# Review of a minibinder against a Brucella pituitosa Doc toxin

The starting design was a helical minibinder of 63 residues, and the predictions could not place it reliably on its target, a type II toxin-antitoxin system death-on-curing (Doc) family toxin from Brucella pituitosa.

Target sequence, possibly a single domain: MLLNAIHGLWLNLQNSFNWLASRDVCEINQHVVKTSGEPYSLLDIGKLEGALSRPYSEWAYNSEENVVVLGVEYMVSIAGAHAFMQGNKRTGFIAGRTFMQFHGYDFHVPDTEETAKIFTGVIAHKLDFAAFYTHLEQHIVQIDE

Starting binder: MKKKLNITPEELFKKLGFIFDNYDIKSDEDMNKAAKQFPKEQQEALKMAYQYVKFANKYLGKD

Predicted starting complex, target first:
């Protein structure tokens, strides 16, 4: 019992990520809507907090350690939570990409509608989450050596 | 151990906001010039963040 608790704490300290805070995501939304001339409004902090907990829960309880998967989890959960008045999809996409970049992965942004259609299809439950992950994996560039 | 940028998400987006508030950014070149005021290791992160903002506004803003 005590040894299991110590192992759990040790694993969390060794394998934890820099999780996005609600303040970080709000900052992203503020900039996104500013660049498009839309008003900023956070409608429901509880929905935002719920969305941010999903990648953490996948790591903590389902042993998910794939940075790209966790980043896509942020993208989909934030976009689908509708916590903001405007820019939920844009905010989710940027937030998940930021998480990946801070953990050593990024991708070249394709100047095509294909990426956007796959992303919105996953949010709308018309495509499998794996389809978006597979698409992004084809474009992933590991940033470090 | 996974590699991290030497800038927080909050700092990155505050610097983007500063650039947009003080410069008329209409192109990659405008962004590249504005980003030069910051440490070189942060310039690529800022330029890439701009690409994601452009993608998001172009393809995700309406639908």
């Amino acid at each position: 019992m005590l040894l299991n608790a110590i192992h759990g704490l040790w694993l969390n300290l060794q394998n934890s990520f820099n999780w996005l805070a609600s303040r970080d995501v709000c900052e992203i939304n503020q900039h996104v809507v500013k660049t498009s001339g839309e008003p900023y409004s956070l409608l429901d902090i509880g929905k935002l907090e719920g969305a941010l907990s999903r990648p953490y829960s996948e790591w903590a309880y389902n042993s998910e350690e794939n940075v790209v998967v966790l980043g896509v989890e942020y993208m989909v959960s934030i976009a689908g939570a509708h916590a903001f008045m405007q820019g939920n999809k844009r905010t989710g996409f940027i937030a998940g990409r930021t998480f990946m970049q801070f953990h050593g992965y990024d991708f070249h942004v394709p100047d095509t509608e294909e990426t956007a259609k796959i992303f919105t299809g996953v949010i709308a439950h018309k495509l499998d989450f794996a389809a978006f992950y597979t698409h992004l994996e084809q474009h992933i560039v590991q940033i470090d050596e | 151990m996974k590699k991290k940028l030497n800038i927080t998400p909050e700092e990155l987006f505050k610097k983007l906001g500063f650039i947009f508030d003080n410069y008329d950014i209409k192109s990659d070149e405008d962004m590249n010039k504005a980003a030069k005021q910051f440490p070189k290791e942060q310039q690529e992160a800022l330029k890439m963040a701009y690409q994601y903002v452009k993608f998001a506004n172009k393809y995700l803003g309406k639908d």

All structures and effects on binding described here were computed, not measured. Each round edited the parent sequence, meaning the best design up to that point.

## Round 1: N57L

N57L, in the binder's third helix, decreased predicted affinity relative to the parent sequence and was dropped. It replaced a hydrogen-bonding amide with a hydrophobic side chain of similar size. Neither version had a dependable pose, so contacts could not explain the loss.

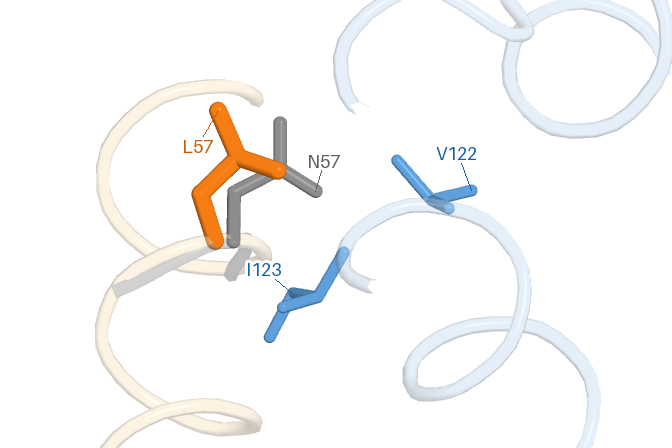
N57L near target V122 and I123, with the old binder laid onto the new pose, the old side chain gray, the new one orange and target residues blue. The close-ups each come from a single predicted structure, whose polar contacts are dashed; some don't hold up in repeat predictions, and the text doesn't count them.

## Round 2: L60W

L60W, in the loop after the binder's third helix, made essentially no difference to predicted complex formation. The much larger aromatic side chain left the binder's placement as uncertain as before, and leucine stayed.

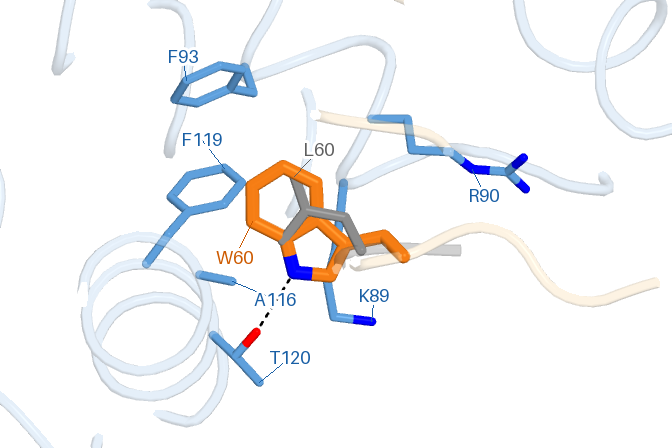
L60W with target K89, R90, F93, A116, F119 and T120.

## Round 3: A56S

For A56S, in the third helix, the computed change in binding was negligible. Serine added a small hydroxyl group, but no reliable pose emerged to show what it might touch. Alanine was retained.

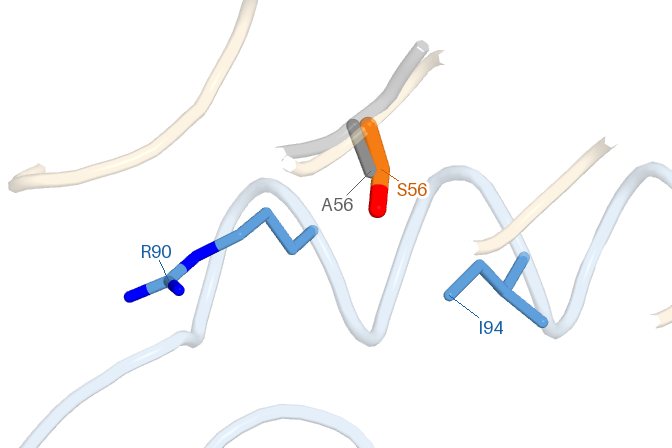
A56S with target R90 and I94.

## Round 4: L60E

With L60E, the binder was predicted to hold the target less tightly, and the edit was discarded. The pose remained unresolved. Since tryptophan had been tolerated here, charge or polarity seemed a likelier problem than size.

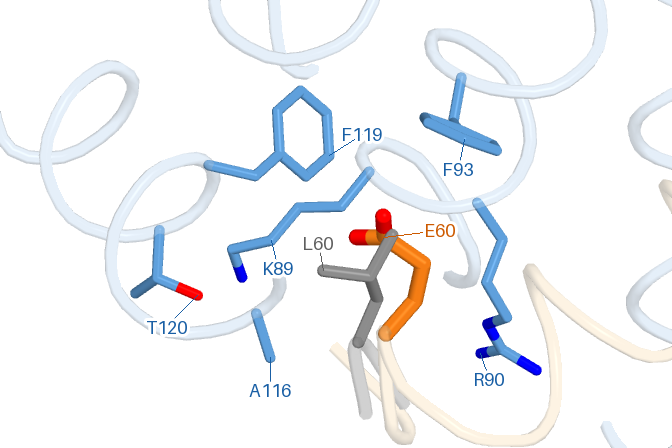
L60E with target K89, R90, F93, A116, F119 and T120.

## Round 5: F13W and K62G

F13W in the first helix and K62G in the C-terminal loop together increased predicted affinity, and both entered the parent sequence. The binder now had a defined pose. Its W13 lay against target E27, I28, H31 and I94 and hydrogen-bonded to target T98, while its G62 grazed target R90.

The larger ring may have helped seat the helix, or removing lysine may have relieved repulsion near the target's arginine. This round could not separate the two.

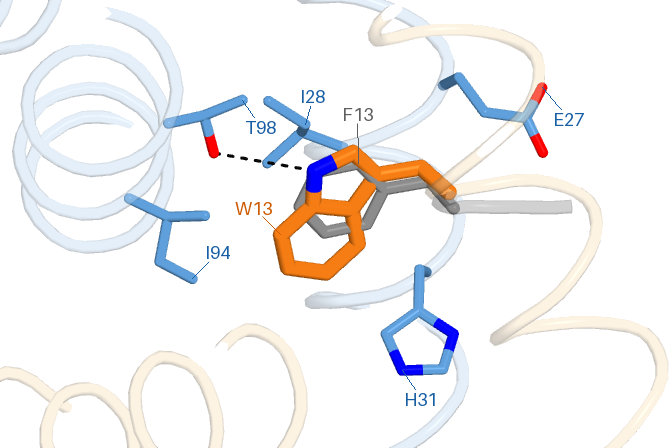
F13W with target E27, I28, H31, I94 and T98.

## Round 6: L5K

L5K, in the N-terminal loop, brought neither gain nor loss in modelled complex formation and was not kept. Lysine rested on target F102 as leucine had, presumably through its hydrocarbon stem.

Elsewhere, binder I7 reached target F102, binder M48 met target I143, and binder Y52 hydrogen-bonded to target D106, while binder D63 lost its hydrogen bond to the target R90 backbone. The added contacts did not amount to a better design.

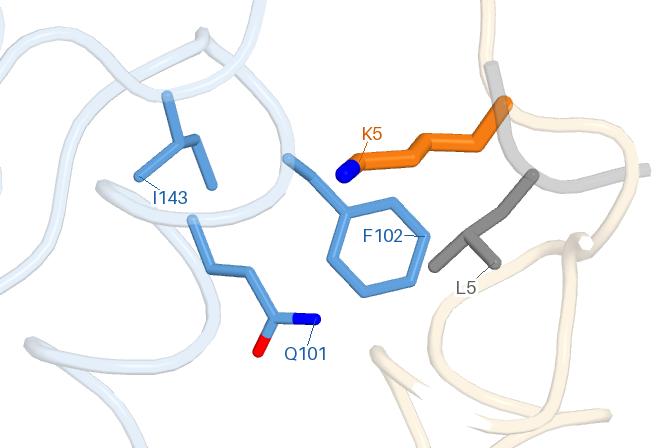
L5K with target Q101, F102 and I143.

## Round 7: Y59L

The computed change in binding for Y59L, in the third helix, was a decrease, so tyrosine stayed. It had lain across target D111, T112, E113 and A116, hydrogen-bonding to both the side chain and backbone of D111. Leucine touched only target T112. This patch probably needed the ring's reach and the hydroxyl at its tip.

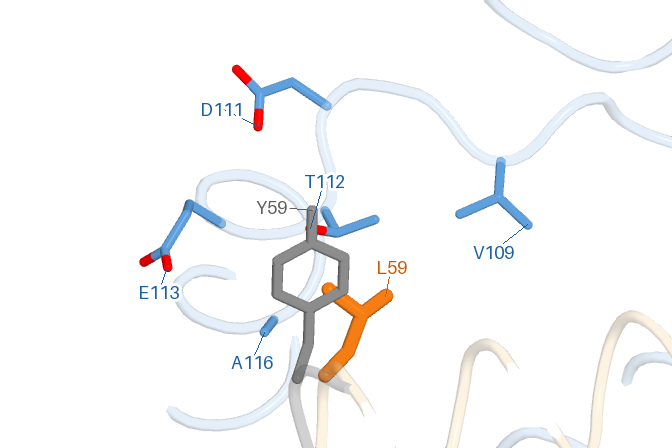
Y59L with target V109, D111, T112, E113 and A116.

## Round 8: P9D

With P9D, in the first helix, the binder was predicted to bind far less tightly, and the edit was rejected. Proline had nestled against target L20, D24 and F102, whereas the aspartate variant could no longer be placed reliably. A carboxylate here would plausibly repel target D24 and sit poorly against its hydrophobic neighbours.

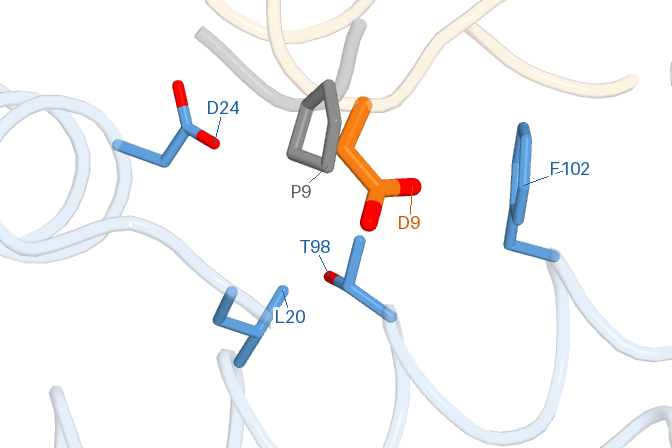
P9D with target L20, D24, T98 and F102.

## Round 9: P9R

P9R lowered predicted affinity relative to the parent sequence, so proline remained. Arginine kept contact with target L20 and F102, reached T98, formed a salt bridge with D24, and hydrogen-bonded to N18 and the W19 backbone. Binder L5 also gained target Q101.

However, binder E10 lost its contact with target R23 and its backbone hydrogen bond to target D24, although it also escaped that residue's like charge. Both edits at position 9 suggested that compact, rigid proline seated this part of the helix better than a charged residue could.

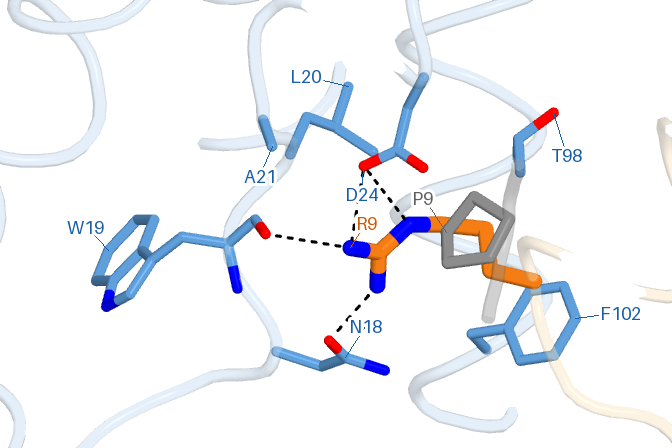
P9R with target N18, W19, L20, D24, T98 and F102.

## Round 10: F20S and V53F

F20S in the first helix and V53F in the third produced a loss in predicted complex formation, and neither was kept. Binder F20 had leaned on target H31, which serine scarcely reached. Binder V53 had only brushed target H31 and I94, whereas phenylalanine pressed against both and against V32.

Binder L5 gained target Q101, but the hydrogen bonds from binder W13 to target T98 and from the binder E10 backbone to target D24 disappeared. Either the missing ring at position 20 or displacement by the new ring at 53 could have been responsible.

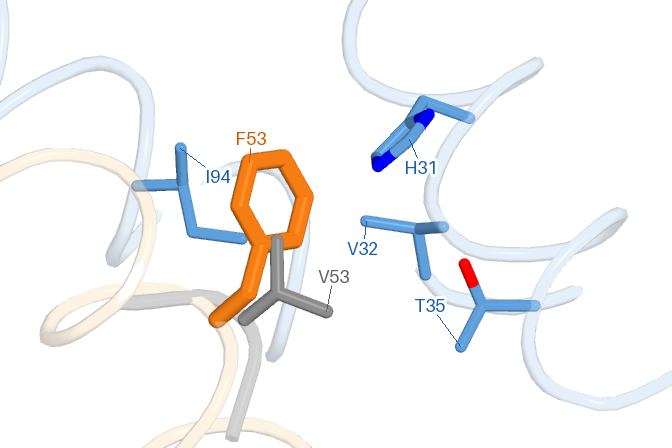
V53F with target H31, V32, T35 and I94.

## Round 11: L60N

For L60N, the computed change in binding was a large decrease, and leucine again stayed. It had occupied a site formed by target R90, F93, A116 and F119; with asparagine, the defined pose was lost. Together with the earlier tolerance of tryptophan and penalty for glutamate, this pointed to a need for a hydrophobic side chain.

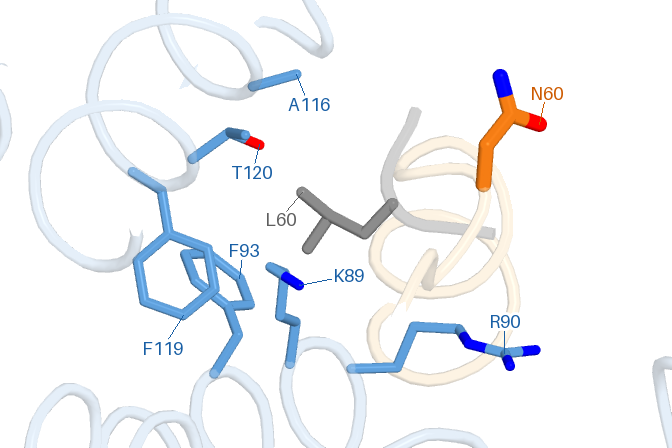
L60N with target K89, R90, F93, A116, F119 and T120.

## Round 12: F20H

With F20H, the binder was predicted to bind much more tightly, and the edit joined the parent sequence. Histidine lay against target H31 as phenylalanine had. The new contacts arose elsewhere: binder E10 met target E27, and binder Y52 touched and hydrogen-bonded to target D106.

A smaller, more polar ring may have suited this spot while preserving contact that serine could not. The local contacts alone did not explain the size of the gain.

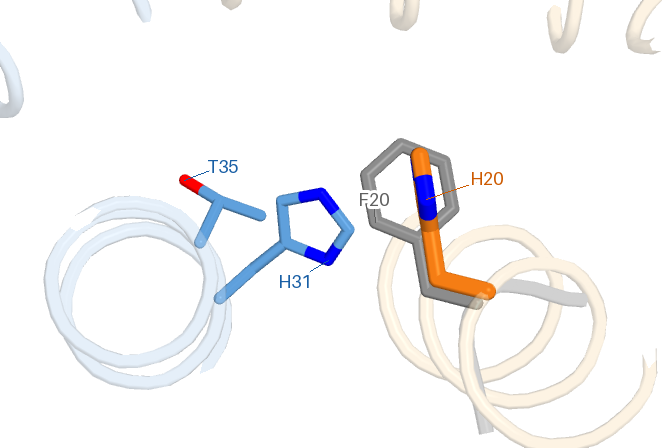
F20H with target H31 and T35.

## Round 13: L12V and G62P

L12V in the first helix and G62P in the C-terminal loop sharply decreased predicted affinity, and both were dropped. Valine kept leucine's contact with target F102, which binder I7 also reached. Proline, like glycine, skimmed target R90, and it also brushed target E38.

Next door, binder D63 lost its contact with target N88 and its hydrogen bond to the target K89 backbone, and binder E10 came away from target D24. Proline may have constrained the tail, while valine is less favorable in a helix than leucine. Neither effect was isolated.

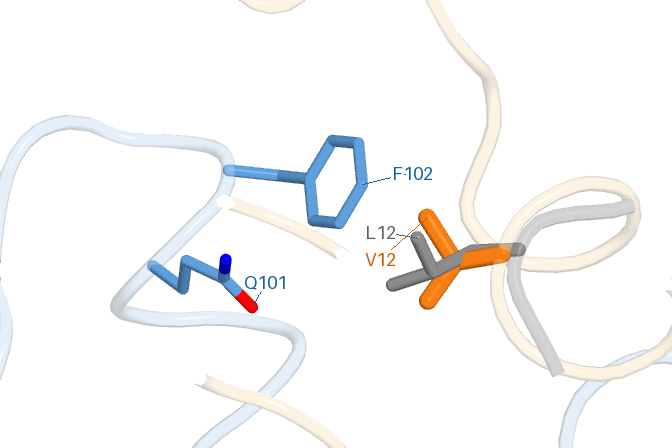
L12V with target Q101 and F102.

## Round 14: Y52W

Y52W, in the third helix, caused a large loss in modelled complex formation and was rejected. Tyrosine had contacted target I94, R97 and D106, with a hydrogen bond to D106. Tryptophan kept target I94 and R97 but exchanged D106 for T98 and Q101.

The binder's N-terminal residues gained contacts, yet its P9 and E10 lost their hold on target D24. The bulkier ring, lacking tyrosine's hydroxyl, may have shifted the binder enough to disturb the first helix.

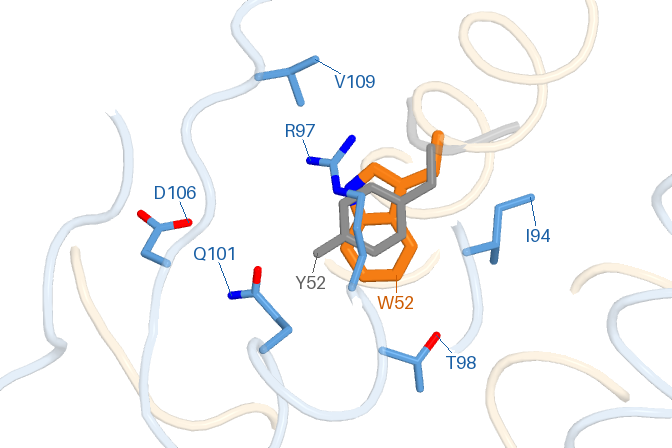
Y52W with target I94, R97, T98, Q101 and D106.

## Round 15: K14P and G17Q

The computed binding change for K14P with G17Q, both in the first helix, was a decrease, leaving the parent sequence unchanged. Proline retained lysine's contact with target E27. Glutamine lay against and hydrogen-bonded to target H31, which glycine had hardly touched.

Binder I7 and Y52 gained contacts, but binder E10 slipped off target R23 and D24. Proline cannot donate a backbone hydrogen bond, so it may have distorted the helix, though glutamine's own effect remained unknown.

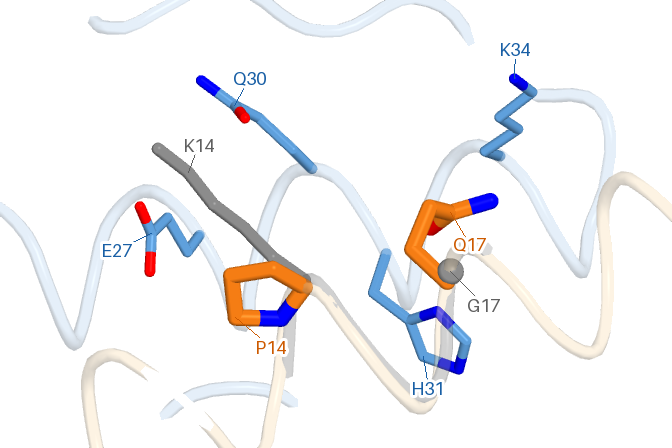
G17Q and K14P with target E27, Q30, H31 and K34.

## Round 16: W13F and M48Q

With W13F in the first helix and M48Q in the third, the binder was predicted to bind more tightly, and both edits were kept. The restored phenylalanine still contacted target I28, H31, I94 and T98, but gave up the E27 contact and the T98 hydrogen bond. Binder M48 had touched target Q101, D106 and I143; glutamine engaged only Q101, adding a hydrogen bond. Binder V53 also settled against target I94.

Amide pairing or a closer fit around the smaller ring could have explained the gain. Tryptophan was evidently dispensable here, which hinted that K62G had mattered in round 5.

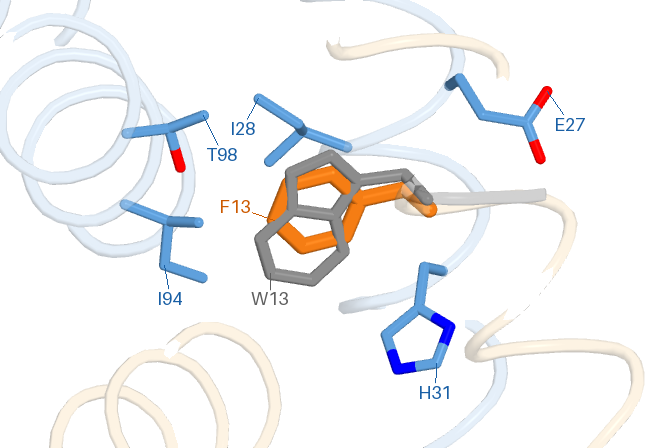
W13F with target E27, I28, H31, I94 and T98.

## The resulting design

The best design came from round 16 and differed from the start by F20H, M48Q and K62G. Its predicted binding was far better than the starting design's, and its interface was modelled with confidence.

Final binder: MKKKLNITPEELFKKLGFIHDNYDIKSDEDMNKAAKQFPKEQQEALKQAYQYVKFANKYLGGD

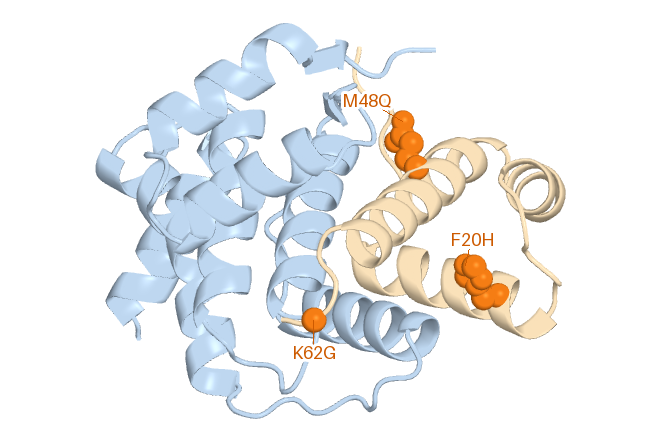
The whole final complex, with the target pale blue, the binder pale orange and the side chains that differ from the start as orange spheres.

## What this target wants from a binder

The predictions favored an interface carried by the binder's first and third helices and its tail. In the first helix, they preferred proline at position 9 against target L20, D24 and F102, an aromatic ring at 13 against target I28, H31 and I94, and histidine at 20 beside target H31.

In the third helix, they favored tyrosines at 52 and 59, hydrogen-bonding to target D106 and D111 respectively. Binder N57 hydrogen-bonded to target T35 and R90 in the final model, a possible reason to keep it polar. Binder position 60 called for a hydrophobic side chain against target F93, A116 and F119. Glutamine at 48 and glycine at 62 were supported only as parts of paired edits.

The predictions argued against charge at binder position 9, tryptophan at 52, leucine at 57 or 59, and polar residues at 60. Proline at 14 or 62 was suspect, though never tried alone. Several variants gained local contacts yet fared worse while loosening binder E10 from target D24, so new contacts were best judged alongside what they displaced.